# Designing a minibinder for a Rieske protein

The target is a Rieske 2Fe-2S domain-containing protein from Amycolatopsis rhizosphaerae.

Target sequence: MRSSYHPRGGGGRFHRLSTVEHVRRCCPRGYARGVTGAEGRWNTADMAWERTVRSEDVTGVLSRVEVRGRPVLLGRTADGRAIAVAPRCPHENRPLDGAPVTGDEISCPYHHYTYDARTGENRSPRAQLPPSLACHVRDLRVYPVQERDGWVWIRLRRLPR

Starting binder sequence: MRRRRRRRRLKREFRRILREFLENGDVEKFAEDIRRLARKYRAYARILEHLLRVLDRFMSPELRRRGFTREEREGITKFFFNQVDKVLREEEAQ

This is the structural model for those sequences.
């Protein structure tokens, strides 16, 4: 079922003669809010390594795994590095299942937003926008990955149950 | 042939809409022109409606008051064109 999440908005004509002195600030760094980053730096939210699938099962096409009920997509860059990313594009919450990893890049097939496969940093459209608009572009969440003993391990935030 | 002609026509009309916005900064007309294009070219409504949502996301209260600077309009038009062009090229390659 399609998610209903919507990535979902003067200076020129209205204020072309006098740019409002308040330069629009970029959004607060979304990755720094307590949803994603704060827990990794917080002493009460432990990250735990979780075993997923065999290394040989991780390919250059994003495939879904479930770890403690949480979906994650696994893939591999052209240079052989395993990656782990959130299952949905942050732009409009469309699934990334089956998206190819081309080189070191992930492209969402719906609206063609592209992300660095290792860091999750949005490359397009952020590279095309000035800072005042680029702050509306979100990065793809990624998870730490290790390959050892023939398995792919990812590090997830331990959820209280 | 018929699809190739349609794609060329869409791209031409879209370039005109983008150029006008770049020059005059009229966000309301820009949005309305894209809506009309989406109605005219139903096969491409999805990408055009996506671009309207992106535009709306850029429109904070501050930006509604001051409008977009020339630099911002250059970024928007380049991005919007690249998005449509990519969809058309991918369809052509199928």
């Amino acid at each position: 079922m399609r998610s209903s999440y919507h990535p979902r908005g003067g200076g020129g004509r209205f204020h072309r003669l006098s740019t409002v002195e308040h330069v629009r600030r970029c959004c607060p760094r979304g990755y720094a809010r307590g949803v994603t980053g704060a827990e990794g730096r917080w002493n009460t939210a432990d990250m735990a390594w979780e075993r997923t699938v065999r290394s040989e099962d991780v390919t250059g096409v994003l495939s879904r795994v479930e770890v403690r009920g949480r979906p994650v997509l696994l893939g591999r860059t052209a240079d052989g590095r395993a990656i782990a990313v959130a299952p949905r594009c942050p732009h409009e919450n469309r699934p990334l299942d089956g998206a190819p990893v081309t080189g070191d890049e992930i492209s969402c097939p719906y609206h063609h937003y592209t992300y660095d496969a290792r860091t999750g940093e949005n490359r397009s459209p952020r590279a095309q926008l000035p800072p005042s608009l680029a702050c509306h572009v979100r990065d793809l969440r990624v998870y730490p990955v290790q390959e050892r003993d023939g398995w792919v391990w990812i590090r997830l935030r331990r959820l209280p149950r | 042939m018929r699809r190739r002609r349609r794609r060329r026509r869409l791209k031409r009309e879209f370039r005109r809409i983008l150029r006008e916005f770049l020059e005059n900064g009229d966000v309301e007309k820009f949005a309305e022109d894209i809506r009309r294009l989406a109605r005219k070219y139903r096969a491409y409504a999805r990408i055009l409606e996506h671009l309207l949502r992106v535009l709306d996301r850029f429109m904070s209260p501050e930006l509604r008051r001051r409008g977009f600077t020339r630099e911002e309009r250059e970024g928007i038009t380049k991005f919007f064109f690249n998005q449509v062009d990519k969809v058309l090229r991918e369809e052509e390659a199928q």

Every structure and every change in binding here comes from prediction, not measurement.

## Round 1

Are the binder swaps H50D, K78R and D85E predicted to strengthen or weaken binding?

Weaken it, greatly. The variant cannot be placed reliably on the target. The binder's His50, in helix 3, rests against target His111, while Lys78 and Asp85 in helix 5 have no stable partners. Losing the histidine ring may matter, but three simultaneous swaps leave the cause open.

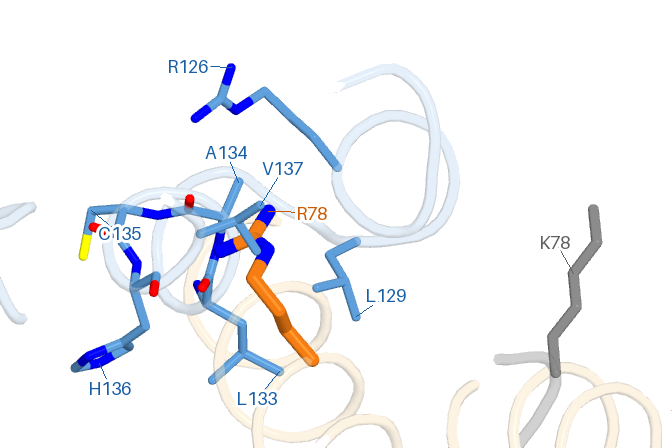
K78R, overlaid on the earlier pose near target Leu129, Leu133 and His136, with the old side chain gray, the new one orange and target residues blue. Here and below, any dashes link polar atoms that lie close in one sampled model; a bond that most other predictions lack is treated as absent in the text.

## Round 2

Compared with the current lead, still the starting design, do D26E and F68R improve predicted binding?

No, it falls sharply, and no dependable pose emerges. Both are binder loop positions. Asp26 has no lasting contact, but Phe68 lies against target Leu133. A charged arginine plausibly suits that greasy neighbor poorly.

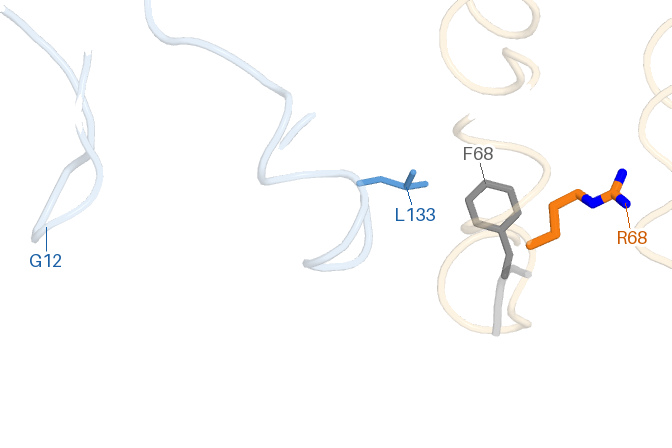
F68R with target Gly12 and Leu133.

## Round 3

Is a variant with H50D and P61A predicted to be better, worse or the same as the current lead?

Much worse, with its position on the target uncertain. The binder's Pro61, in helix 4, has no stable target contact, though it may shape the backbone. Both variants that trade His50's ring for aspartate have now lost, casting suspicion on that swap in this setting without isolating it.

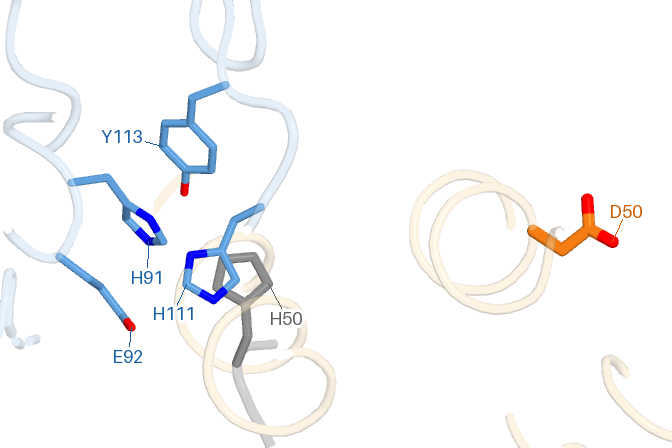
H50D, overlaid on the earlier pose beside target His91, Glu92, His111 and Tyr113.

## Round 4

True or false: relative to the current lead, R66K and E72R are expected to favor binding.

False; they strongly disfavor it in the model, leaving no trustworthy pose. The binder's Arg66, in helix 4, only grazes target Ser132. Its Glu72, in helix 5, hydrogen-bonds to that serine and leans on target Pro130 and Leu133. The bulkier, oppositely charged arginine at 72 is the likelier culprit.

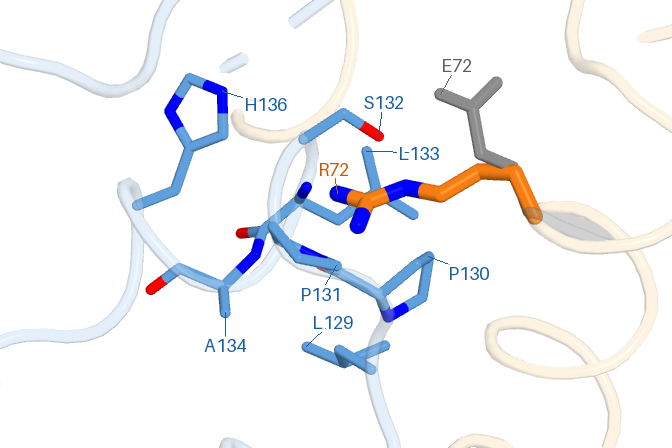
E72R, overlaid on the earlier pose near target Pro130, Ser132 and Leu133.

## Round 5

What is the call on R73N with V87A: keep, cut or indifferent?

Cut; predicted binding is far worse, and the pose is unresolved. In the binder's helix 5, Arg73 has no regular partner and Val87 just brushes target His112. Such thin contacts do not explain the drop.

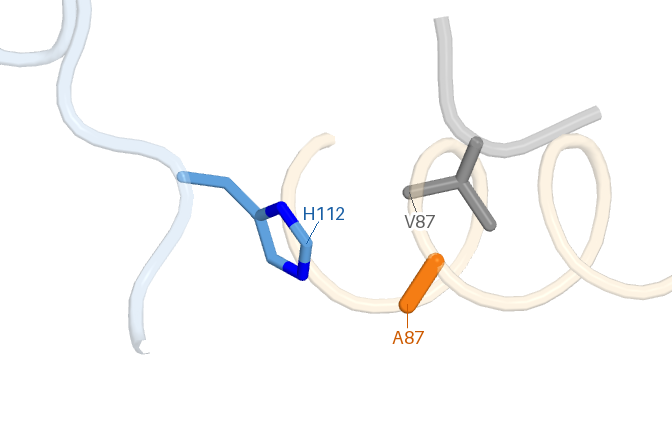
V87A beside target His112.

## Round 6

Are R53Y and S60Y predicted to strengthen or weaken binding?

Weaken it, by a wide margin, with no credible binding position. The binder's Arg53, in helix 3, lies against target Glu92 and forms a salt bridge that neutral tyrosine cannot reproduce. Loop residue Ser60 has no steady contact, though a large ring there could also be disruptive.

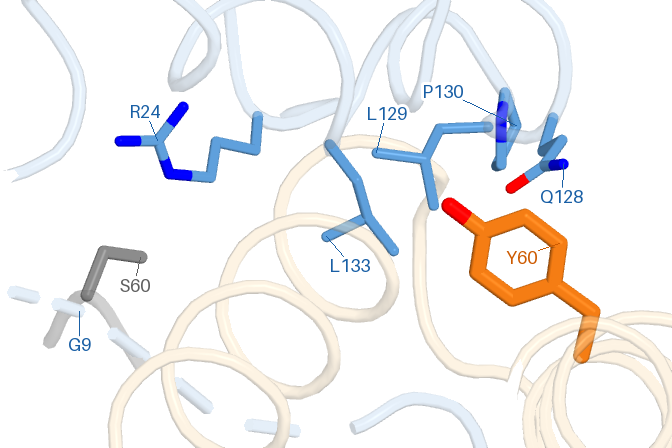
S60Y, overlaid on the earlier pose near target Arg24, Leu129, Pro130 and Leu133.

## Round 7

Do R46D, K78R and R89E improve predicted binding over the current lead?

Yes, and all three are carried forward. The binder's Arg78 hydrogen-bonds to the backbone of target Gln128, where lysine had no steady partner; arginine's longer reach and extra donors may help. Binder positions 46 (helix 3) and 89 (helix 5) stay free of regular contacts.

The pose shifts too: binder His50 gains a hydrogen bond to target His91, while binder Arg53 nears the like-charged target Arg94. K78R also appeared in round 1's loss, so it guarantees nothing by itself.

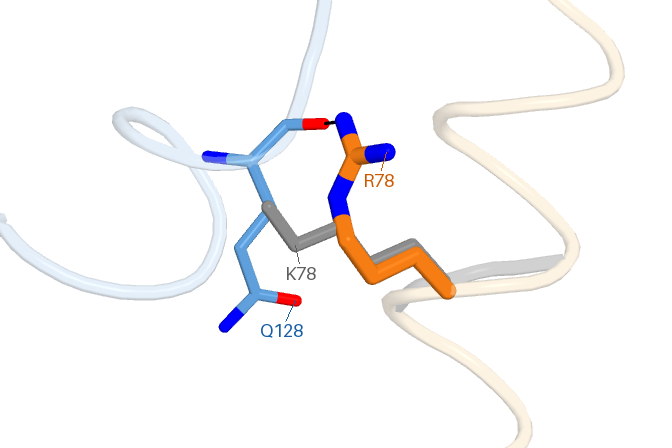
K78R beside target Gln128.

## Round 8

Is a variant with H50N, Q83D and E90Q predicted to be better, worse or the same as the current lead?

Far worse, with no reliable pose. Each swap alters a hydrogen bond partner: binder His50 bonds to target His91, and in helix 5, Gln83 bonds to the target's His111 backbone and Glu90 to its His112. His50 also rests on target His91 and His111. Disturbing several polar links at once may be too much.

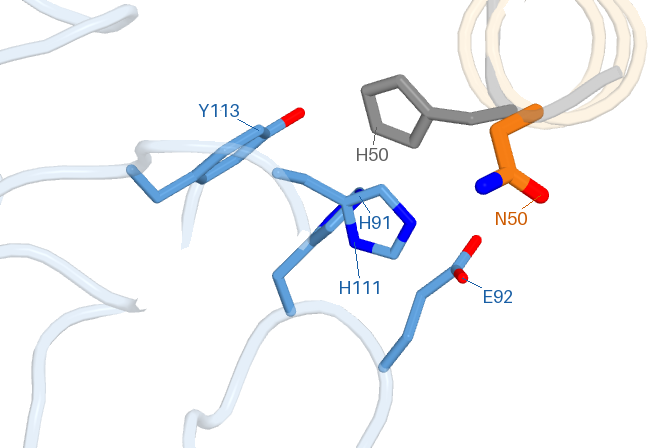
H50N, overlaid on the earlier pose beside target His91, Glu92, His111 and Tyr113.

## Round 9

True or false: R53Q and E71F are expected to favor binding over the current lead.

False; the prediction is much poorer and the placement uncertain. Glutamine cannot keep binder Arg53's salt bridge to target Glu92, although it would relieve the repulsion from target Arg94. Binder Glu71, in helix 5, sits against target Pro130, where a rigid ring may fit badly. Either swap could be responsible.

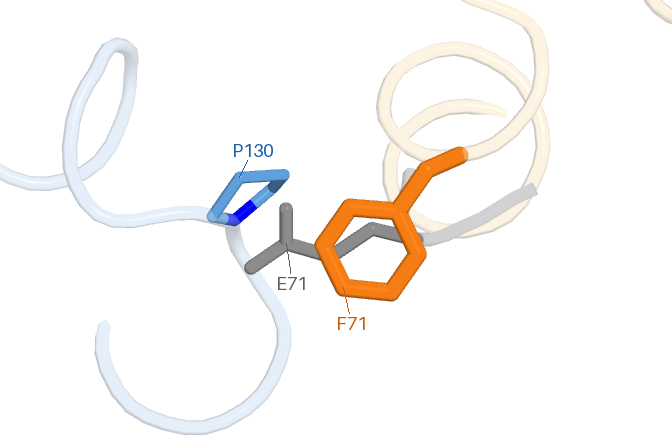
E71F beside target Pro130.

## Round 10

Keep, cut or indifferent: what is the call on R7Q with R65E?

Keep; predicted binding improves, making this the current lead. Neither binder position, in helix 1 and helix 4 respectively, has a stable target contact before or after. Binder Arg53 even stops nestling against target Glu92, so contacts do not explain the gain. Trimming positive charge may help against an arginine-rich target.

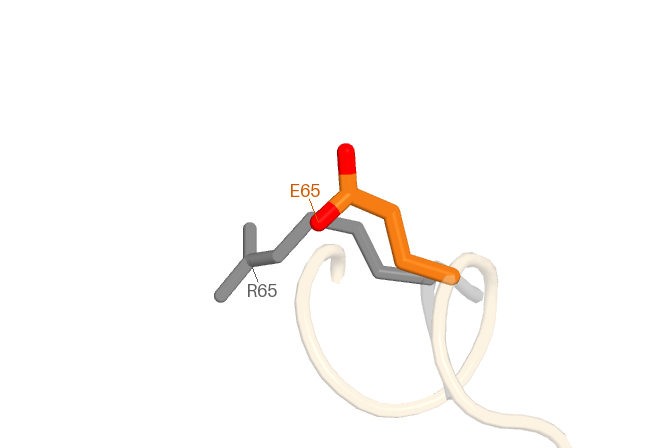
R65E, with the old binder overlaid on the new pose and no target residue near enough to draw.

## Round 11

Are R35Q, R57K and I76R predicted to strengthen or weaken binding?

Weaken it, severely, leaving no convincing pose. The binder's Arg57, in helix 3, hydrogen-bonds to target His91 and forms a salt bridge with target Glu92; lysine keeps the charge but changes the geometry. I76R puts a charge in helix 5 where isoleucine meets target Leu133, probably a poor match. Binder Arg35, in helix 2, has no lasting contact.

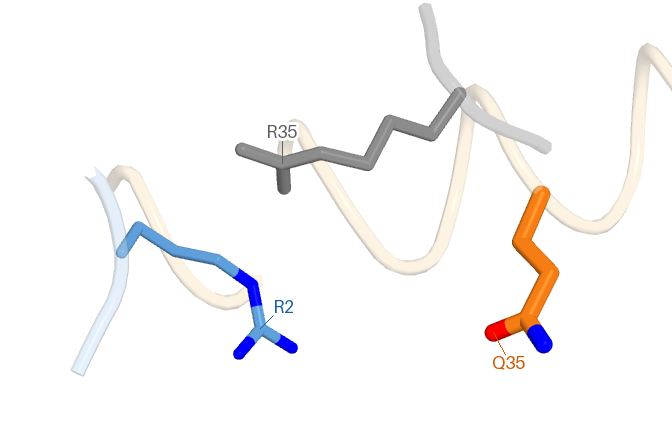
R35Q, overlaid on the earlier pose near target Arg2.

## Round 12

Compared with the current lead, do I17A, E72M and F79M improve predicted binding?

Yes, and all three stay. Binder Met72 keeps only the contact with target Leu133, giving up glutamate's contacts with Pro130 and Ser132. In helix 5, Phe79 lay against target Tyr113, Pro125 and Gln128; Met79 meets Pro125 and Leu129. Flexible, nonpolar methionines plausibly suit this greasy patch. Binder position 17, in helix 1, remains without a partner.

The pose moves as well. Binder Asp46 bonds to target His111, and binder His50 loses its bond to His91 while settling against Tyr113. Binder Phe68 leaves Leu133, and Asn82 loses a bond to Gln128.

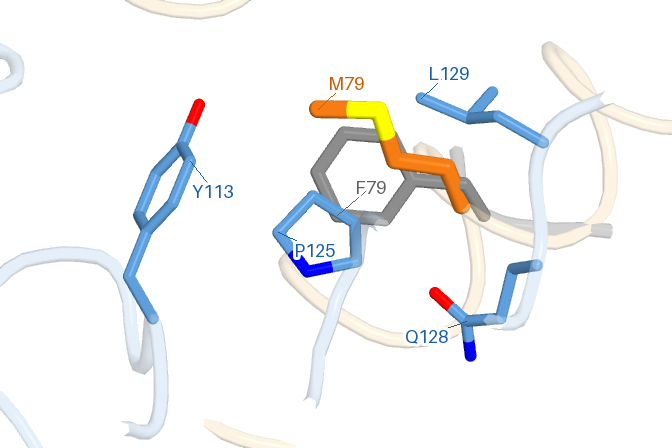
F79M among target Tyr113, Pro125, Gln128 and Leu129.

## Round 13

Is a variant with H50D and N82V predicted to be better, worse or the same as the current lead?

Better, and it becomes the current lead. Binder His50 had hydrogen bonds to target Glu92 and Tyr113; Asp50 instead bonds to His91 and rests against His91 and His111, despite the like charge of nearby Glu92. In helix 5, Val82 sits against target Gln128, which asparagine only skimmed.

Binder Lys86 gains hydrogen bonds to target Ser124 and the His112 backbone, while Asp46 loses its bond and Arg53 its salt bridge. H50D was part of the losses in rounds 1 and 3, so its effect probably depends on the pose or accompanying swaps.

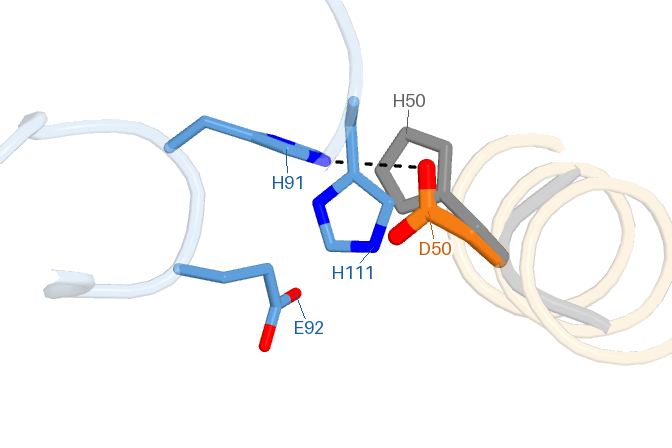
H50D beside target His91, Glu92 and His111, with the old binder overlaid on the new pose.

## Round 14

True or false: relative to the current lead, E62R and M79I are expected to favor binding.

False; predicted binding drops steeply and no firm pose remains. Binder Glu62, in helix 4, hardly reaches target Leu17, whereas Met79 fits against target Pro125 and Leu129. Short, branched isoleucine may lack the reach of methionine or phenylalanine, though the charge reversal at 62 could also contribute.

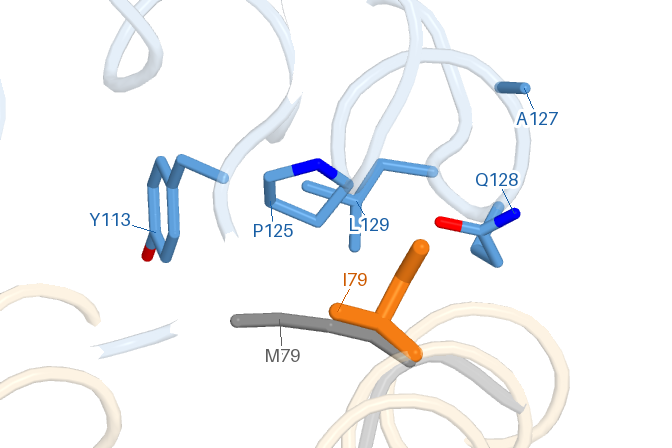
M79I, overlaid on the earlier pose near target Tyr113, Pro125, Gln128 and Leu129.

## Round 15

What is the call on S60T, M72E and F81L: keep, cut or indifferent?

Cut; predicted binding is far worse. The binder's restored Glu72 still meets target Leu133 and regains its bond to Ser132, and binder Gln83 adds a bond to the target's His112 backbone. Binder position 60 trades a faint touch on target His22 for one on His136, while position 81, in helix 5, has no steady contact either way. These contacts do not explain the loss; shrinking Phe81 might unsettle the binder's own fold.

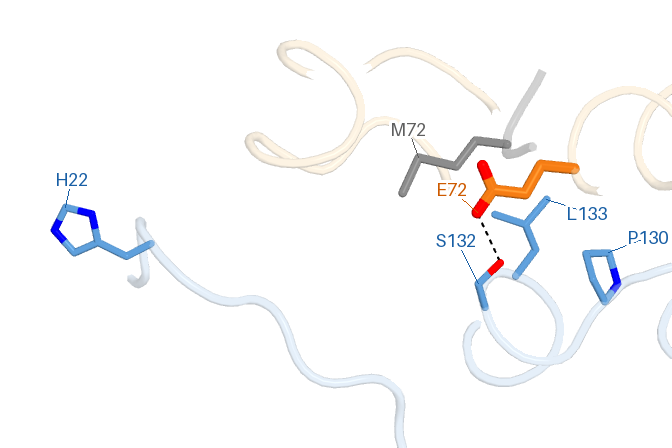
M72E near target His22, Pro130, Ser132 and Leu133.

## The final design

The best design is round 13's, carrying the swaps from rounds 7, 10, 12 and 13. It is predicted to bind far better than the start, with a confidently modelled interface.

Final binder sequence: MRRRRRQRRLKREFRRALREFLENGDVEKFAEDIRRLARKYRAYADILEDLLRVLDRFMSPELRERGFTREMREGITRMFFVQVDKVLEEEEAQ

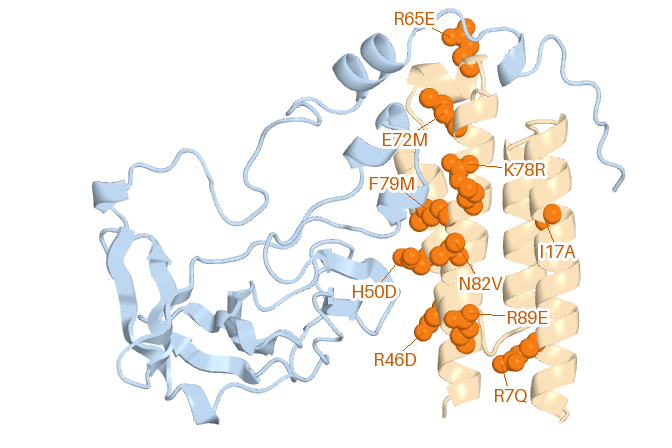
The final complex, with the target pale blue, the binder pale orange and side chains that differ from the start as orange spheres.

## What this target wants

The predictions favor nonpolar side chains on the target's Pro125, Leu129 and Leu133 patch, supplied by binder Phe58, Met72, Ile76 and Met79. Around it, binder Glu71 meets target Pro130, Val82 meets Gln128, Leu63 meets His22 and Arg66 meets Phe14.

They also favor polar partners alongside: binder Arg57 for target Glu92, Arg78 for the Gln128 backbone, and Gln83, Lys86 and Glu90 for hydrogen bonds around His111, His112 and Ser124. Binder position 50 sits by target His91 and His111 as histidine or, in the final setting, aspartate. Less positive charge away from the interface may help.

The predictions disfavor variants that put arginine beside target Leu133 (binder positions 68, 72 and 76), isoleucine at 79, or replacements for Arg53 or Arg57. Every swap came with others, so these preferences remain inferences.